# Changing a nanobody against a SAM-dependent methyltransferase from Mycoplasmatota

Target sequence: MDSKRLKTVSSFLRENDYFADIGCDHGLLALYAFELGIRRMQLIDNKEGPLNQAKTNLAHLADQCDITFTLSDGLTSLKPDIEVIAICGMGGKLISDILKRDLEKAKSLKRLILQPNTQIPDVRKFLSSAGFAIIDEAIVKEKRKIYEIIVARYQDTYGQLSKEDCYFGPRLRTVRSLLFLEKHQKRLAQINKILNEPLSANRYRELFQEKTMLERELTSLKEIENES

Starting nanobody, numbered sequentially along its chain: EVQLVESGGGLVQAGGSLRLSCAASGSEFEYSVLRWYRQAPGKQRELVASIKAFGTTYYVDSVKGRFTISRDNAENTLYLQMNSLKPEDTAVYYCWDSGGYRTRKSYWGQGTQVTVSS

Predicted complex (target, then binder):
């Protein structure tokens, strides 16, 4: 099994990180972490099935890697020596709730690597309001879906993100890759189509506000050649 | 406020190499996206290479395999190693710093000339 999405997540790990995968599923991210030289990991899932599958899939690494498998919810049983966590393939609300529930643990970590499937702007808003700096981001396409990855660290003096930073990603809107443009141009086209249909006043207003923000961003950033 | 100073440009024969440096002043260097742009006479400024805070790189097709972008966060310095130079690489090269998101603005260096003779 190969996943460009999870391989991109792993690119934010460093060789000597003590790493935990929250919601580890079948353990694919751990295989990529091992390939990068990571030899100490904690794999956490709140469901026995995925965790047992991860144990099976990673059994061949047992002599080479210190892997702890923990049946637990979120960060509840996170080992105190863990420096970096990944939370991938979950809804944004769930990711935010996991962090809020154990906020002091989250603040103590060197890095958070987050891949929300939904409500991505709300994750950024939560991170900003809780004092986390977004230190890097990535955008990646896998099986015709576009995913975003947020790398964050607690930084007490961090200022607030703007509404646009939360929506677009402060690092993604700076890099302005072809995937970034593709995602937002497609959303703008979708909004224009929806606005031609009968809508409630509230829904129309929300979509029109989103349209205006997209148009402003796409226009203002055309003046600099960007990554593809 | 960030100030960027490029160095390392010069005249080189085709097939040769140059290493450009960009020294940055600023407290947010380690969080910045850093880029090299170039502008040939009579042409628009174009992106050459980019490096993100965690070291992920991007290169335009015309320089892939020949140029290497790197950063040294301890020295607040961005580099561009340019190998197998061609006359088409002749341009003024500019470094660019995204800035931190507290400042909300990007910064340009003044540029360094690279001339590749055939």

All structures here are computer models, and every effect on binding is a prediction drawn from them, not a measurement.

## S50N

What happens when the binder's Ser50, a CDR2 residue that lies against the target's Glu227 and hydrogen-bonds to it, becomes asparagine?

Predicted affinity decreases relative to the starting design, which remains the running best. The variant cannot be placed reliably on the target. Asparagine can also form hydrogen bonds, but its larger amide may not fit where the hydroxyl does.

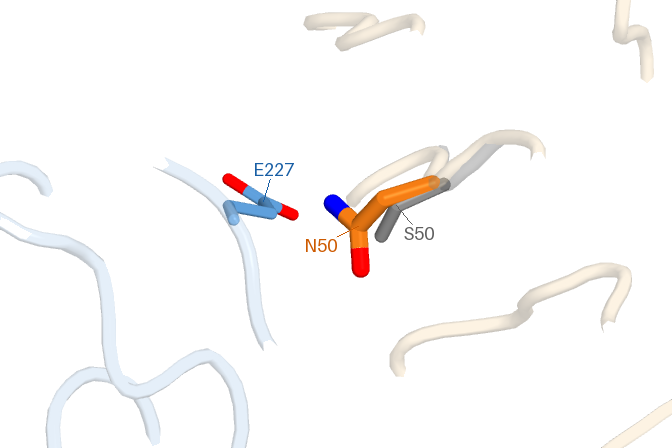
S50N overlaid on the earlier design's pose near target Glu227, with the old side chain in gray, the new one in orange and target residues in blue. Only one of the repeated predictions is pictured each time, with dashes for its possible hydrogen bonds; a bond that most other predictions lack is treated as absent in the text.

## R104D

In CDR3, Arg104 forms a salt bridge with the target's helical Asp165. What does reversing its charge do?

The change is predicted to destabilize the complex and is dropped. No dependable pose emerges, but an acid facing Asp165 would plausibly turn attraction into repulsion.

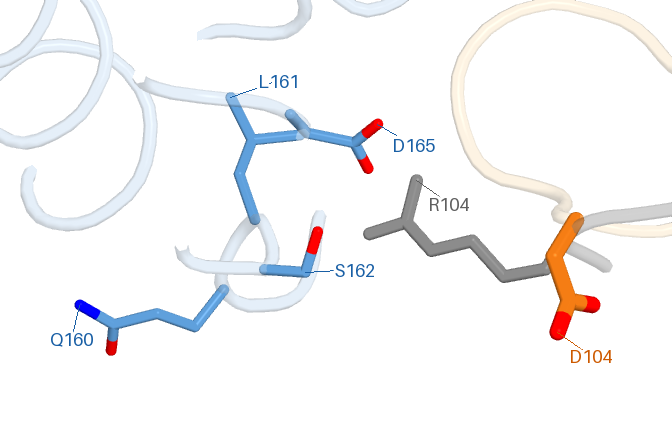
R104D beside target Gln160, Leu161, Ser162 and Asp165.

## Y31W+S98Y

Tyr31 in CDR1 rests on the target's Ile135 and makes a backbone hydrogen bond to Arg171, while Ser98 in CDR3 touches target Thr174. How does the binder fare with tryptophan at 31 and tyrosine at 98?

The calculation disfavors the pair, and the binding mode becomes uncertain. Both side chains grow, so crowding is possible, though this trial alone cannot say where.

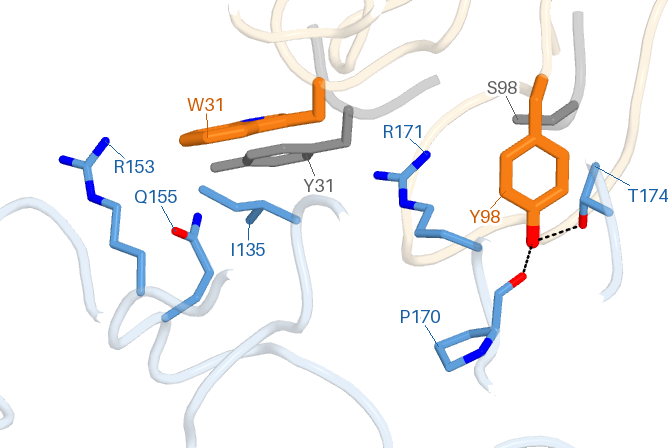
Y31W+S98Y among target Ile135, Arg153, Gln155, Pro170, Arg171 and Thr174.

## Y31W

What if tryptophan alone replaces Tyr31, with its contacts to target Ile135 and Arg171?

The change is predicted to be tolerated, without a gain, so the starting design stays. Trp31 keeps both interactions. Elsewhere, the binder's framework Tyr37 loses its hydrogen bond to the backbone of target Glu225, and Ser50 no longer packs against Glu227. The previous setback therefore probably comes from Tyr98, alone or in combination with Trp31.

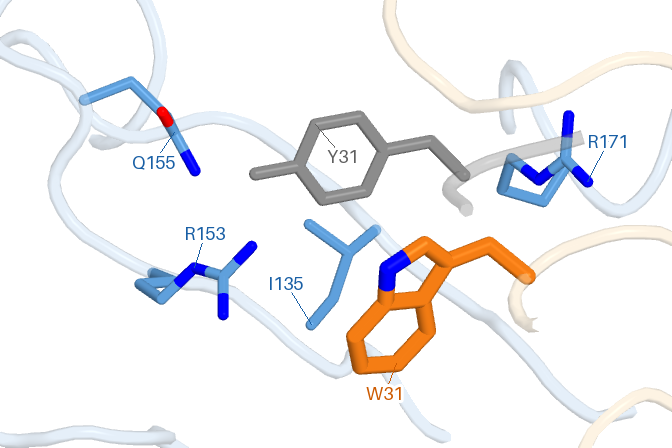
Y31W with target Ile135, Arg153, Gln155 and Arg171.

## K52G

Lys52 in CDR2 only grazes the target's strand residues Asp136, Glu137 and Ala138. What follows from trimming it to glycine?

The predicted effect is negative, and the change is not kept. The model finds no convincing pose, and such light contacts do little to explain the loss. Lysine may offer useful positive charge near the acidic strand, or glycine may loosen the loop.

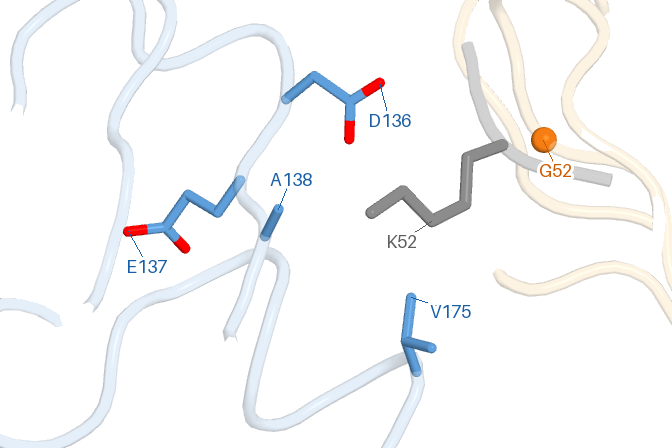
K52G near target Asp136, Glu137, Ala138 and Val175.

## R35Y

Arg35 in CDR1 lies against the target's helical Val175 and hydrogen-bonds to its backbone. How does tyrosine compare?

Predicted affinity decreases sharply, leaving the running best as it is. With no trustworthy pose, the reason is a guess: a rigid ring may be unable to reach the target backbone as a long, flexible arginine does.

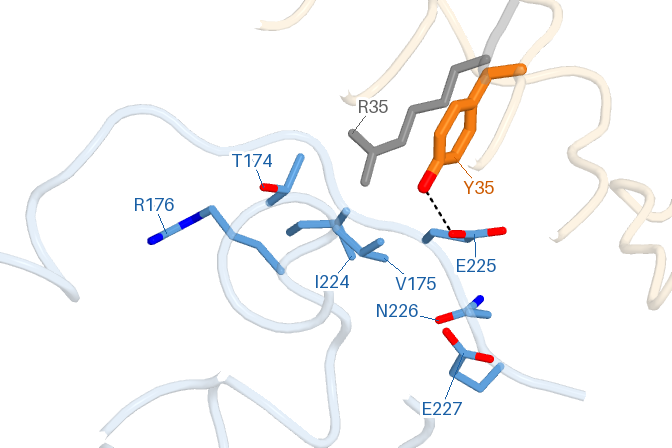
R35Y with target Thr174, Val175, Arg176 and the stretch from Ile224 to Glu227.

## Y31F

Phenylalanine is tyrosine without the hydroxyl. What does that difference mean for Tyr31, which sits against target Ile135 and bonds through its backbone to Arg171?

The calculation strongly favors it, and this variant becomes the running best. Phe31 retains the old contacts and adds the target's Ala133, Gln155 and Tyr158. Next door, the binder's Glu30 gains a salt bridge with target Arg153. Burying a polar group without a partner is costly, so shedding the hydroxyl probably lets the side chain settle more fully into this patch.

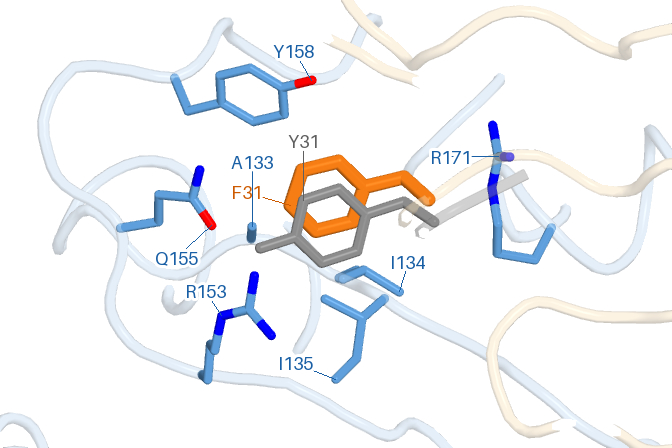
Y31F among target Ala133, Ile134, Ile135, Arg153, Gln155, Tyr158 and Arg171.

## R104F

In the running best, Arg104 pairs with target Asp165 and hydrogen-bonds to the backbone of Gln160. What comes of putting phenylalanine there?

This is predicted to be very damaging and is discarded. Phe104 leans on the target's Pro170 and Arg171 but can make neither polar bond. The binder's Gly99 and Tyr101 gain contacts, while Phe31 loses target Ala133 and Tyr158, and Lys52 stops packing against Asp136. Together with R104D, this suggests that the site suits a positive hydrogen-bond donor.

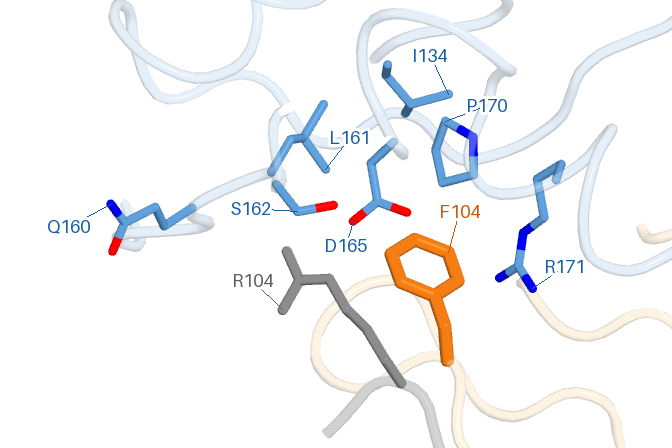
R104F with target Ile134, Gln160, Leu161, Ser162, Asp165, Pro170 and Arg171.

## R35W+Y101N

Arg35 bonds to the backbone of target Val175, and Tyr101 in CDR3 nestles against the target's loop residues Tyr158 and Leu161. What is the effect of tryptophan at 35 together with asparagine at 101?

The pair is predicted to destabilize the complex greatly and is set aside. No reliable pose is found. Trp35 echoes the earlier aromatic swap, and Asn101 gives up a broad ring, so either or both could be responsible.

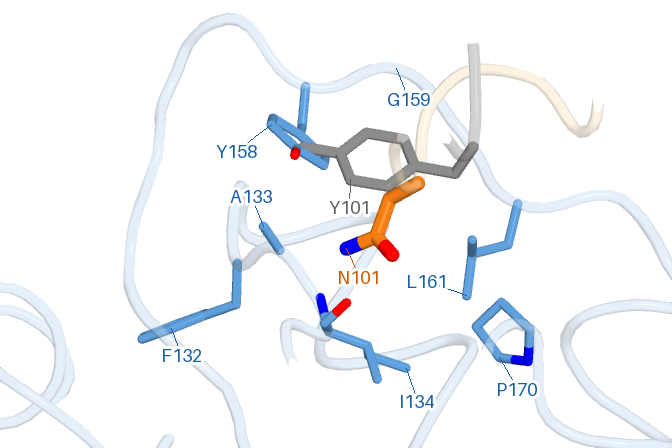
Y101N near target Phe132, Ala133, Ile134, Tyr158, Gly159, Leu161 and Pro170.

## F31I+S98Q

Phe31 covers target Ala133, Ile135, Gln155 and Tyr158, whereas Ser98 now merely brushes Arg171 and Thr174. How do isoleucine at 31 and glutamine at 98 fare?

Their combined predicted effect is negative, so neither is kept. Gln98 hydrogen-bonds to the target's Arg171, Thr174 and Pro170 backbone. Ile31 retains Ile135, Tyr158 and the backbone bond to Arg171, but loses Ala133 and Gln155. The binder's Arg35 and Leu47 also lose their hold on target Val175 and Glu225, respectively. The two changes cannot be separated, but extra hydrogen bonds evidently do not guarantee a better prediction.

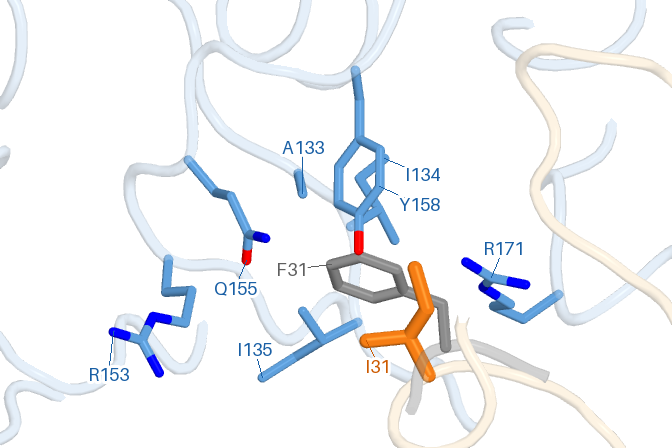
F31I among target Ala133, Ile134, Ile135, Arg153, Gln155, Tyr158 and Arg171.

## V33I+G100K

Val33 in CDR1 meets the target's helical Thr174 and Val175, and Gly100 in CDR3 has only a glancing contact with Arg171. What happens when they become isoleucine and lysine?

Predicted affinity increases, and both changes join Phe31 in the running best. Ile33 rests on target Arg171 and Thr174, and Lys100 lies against Tyr158. Phe31 trades Ala133 for Arg153, while Arg35 loses its bond to the Val175 backbone. The longer side chains may fill spare room at the interface, though neither can be credited individually.

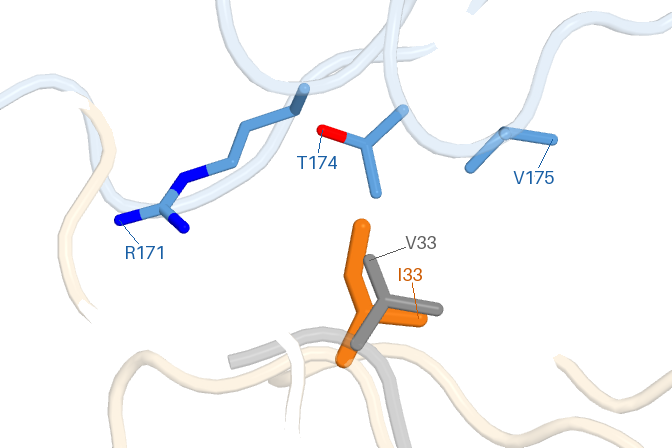
V33I beside target Arg171, Thr174 and Val175.

## R102E

Arg102 in CDR3 hardly reaches the target's loop residues Gly159 and Gln160. What does swapping it for glutamate do?

The change is predicted to be advantageous and is carried forward. Glu102 settles against Gly159, Phe31 regains target Ala133, and the binder's Ala53 meets Ile135. No new salt bridge explains the gain. A shorter side chain may fit better, or the acid may ease repulsion in a CDR3 rich in positive charge.

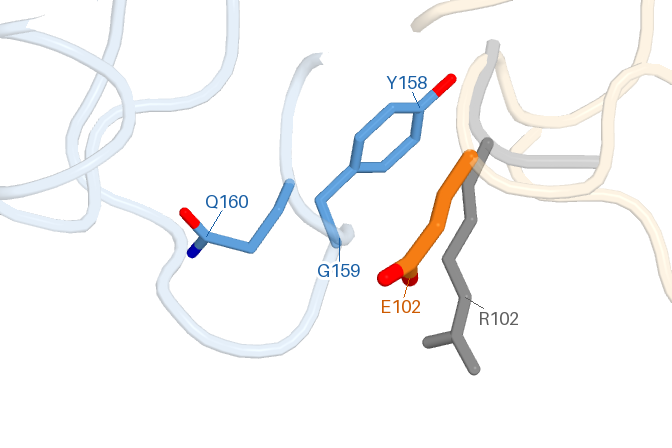
R102E beside target Tyr158, Gly159 and Gln160.

## F31M

Phe31 now spans target Ala133, Ile135, Arg153, Gln155 and Tyr158. How does a flexible methionine compare?

Predicted affinity is essentially unchanged, and the running best keeps phenylalanine. Met31 holds on to Ile135, Tyr158 and the backbone bond to Arg171, while giving up the rest. This suggests that nonpolar character and moderate size matter more here than an aromatic ring.

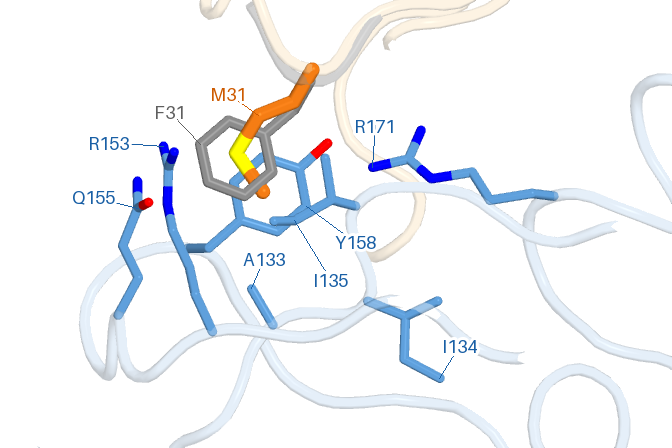
F31M among target Ala133, Ile134, Ile135, Arg153, Gln155, Tyr158 and Arg171.

## Y101L

Tyr101 is surrounded by the target's Ile134, Tyr158, Gln160, Leu161, Pro170 and Arg171, and hydrogen-bonds to the Ile134 backbone. What changes with leucine in its place?

The calculation strongly disfavors leucine, so tyrosine stays. Leu101 reaches only Tyr158, Pro170 and Arg171, and the hydrogen bond is gone. The binder's Ile33 and Lys100 also lose target Arg171 and Tyr158, respectively. This site probably needs the reach of the ring and its polar tip, which would also fit the trial containing Asn101.

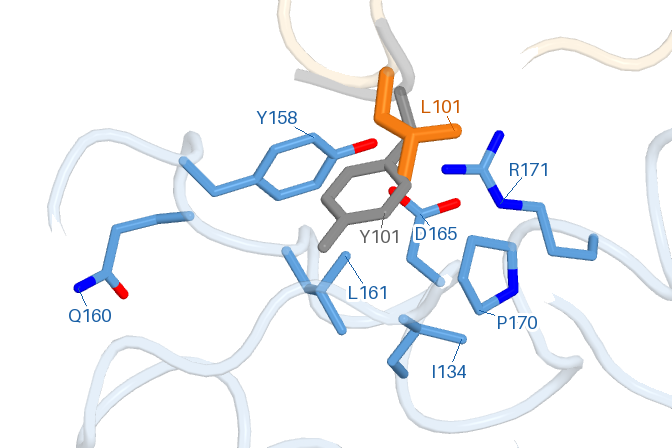
Y101L with target Ile134, Tyr158, Gln160, Leu161, Asp165, Pro170 and Arg171.

## K52R

In the running best, Lys52 lies against target Asp136 and Val175, forms a salt bridge with Asp136 and hydrogen-bonds to the Glu137 backbone. How does arginine do here?

The predicted effect is neutral, and lysine is retained. Arg52 preserves both polar bonds and the Val175 contact, although Tyr101 no longer packs against target Ile134. Either long, positive side chain appears to serve.

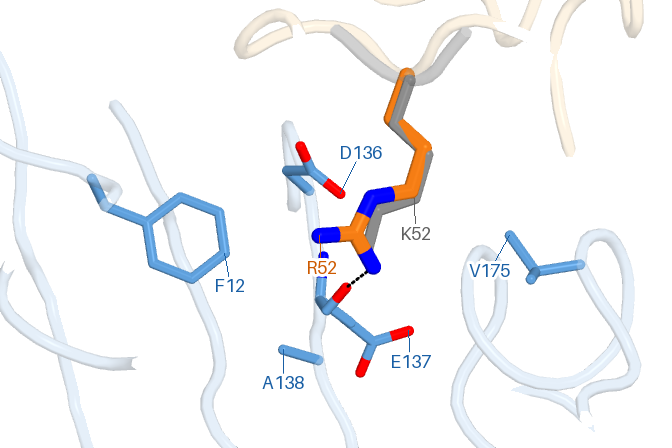
K52R with target Phe12, Asp136, Glu137, Ala138 and Val175.

## K52Y

And what if tyrosine replaces Lys52, the partner of target Asp136, Glu137 and Val175?

Predicted affinity decreases steeply, and the change is dropped. Tyr52 keeps Val175 and hydrogen-bonds to target Glu225, but forfeits the bonds to Asp136 and Glu137. The binder's Ala53 loses Ile135 and Asp136, and Tyr101 loses its packing against Ile134. New hydrogen bonds from Glu28 and Lys100 to target Thr157 do not compensate. Taken with glycine and arginine, this points to a need for positive charge beside the acidic strand.

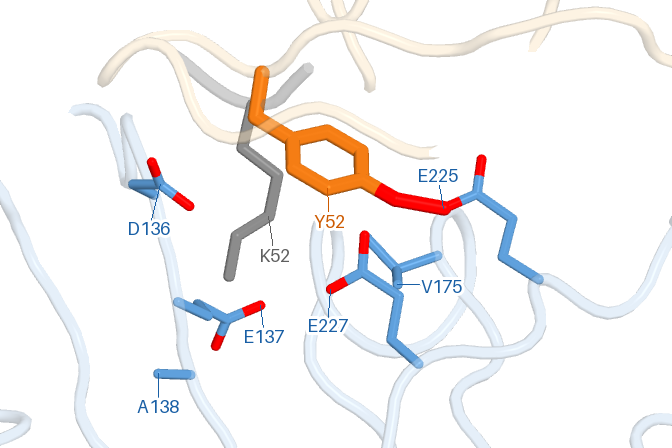
K52Y with target Asp136, Glu137, Ala138, Val175, Glu225 and Glu227.

## Y31F+V33I+G100K+R102E

Which design comes out best overall?

The one carrying these four changes is predicted to bind far better than the starting nanobody, and its interface is modelled with confidence.

Final sequence: EVQLVESGGGLVQAGGSLRLSCAASGSEFEFSILRWYRQAPGKQRELVASIKAFGTTYYVDSVKGRFTISRDNAENTLYLQMNSLKPEDTAVYYCWDSGKYETRKSYWGQGTQVTVSS

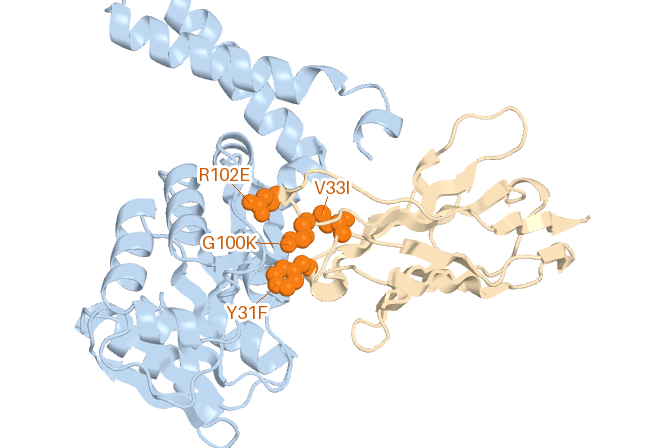
The whole final complex, with the target in pale blue, the binder in pale orange and the side chains that differ from the start as orange spheres.

## What does this target want from a binder?

The predictions favor a medium-sized nonpolar residue, phenylalanine or methionine, at binder position 31 against target Ile135 and Tyr158. At 101 they favor tyrosine, which packs broadly and bonds to the Ile134 backbone. The binder's Phe54 also makes extensive contact, including target Phe12, Arg14 and Ile135, but is never varied.

Among polar contacts, they favor lysine or arginine at 52 facing target Asp136, and arginine at 35 and 104. In the final model, Arg35 bonds to the target's Thr174 backbone. Arg104 bonds to Ser162 and sits near the like-charged Arg173, so its value may not rest on the earlier Asp165 salt bridge alone. Glutamate is favored over arginine at 102, and Ile33 and Lys100 are favored as a pair.

The calculation argues against aromatic rings at 35, 52 and 104, glycine at 52, aspartate at 104, leucine at 101 and asparagine at 50. Larger residues at 98 also look risky, though they appear only alongside other changes.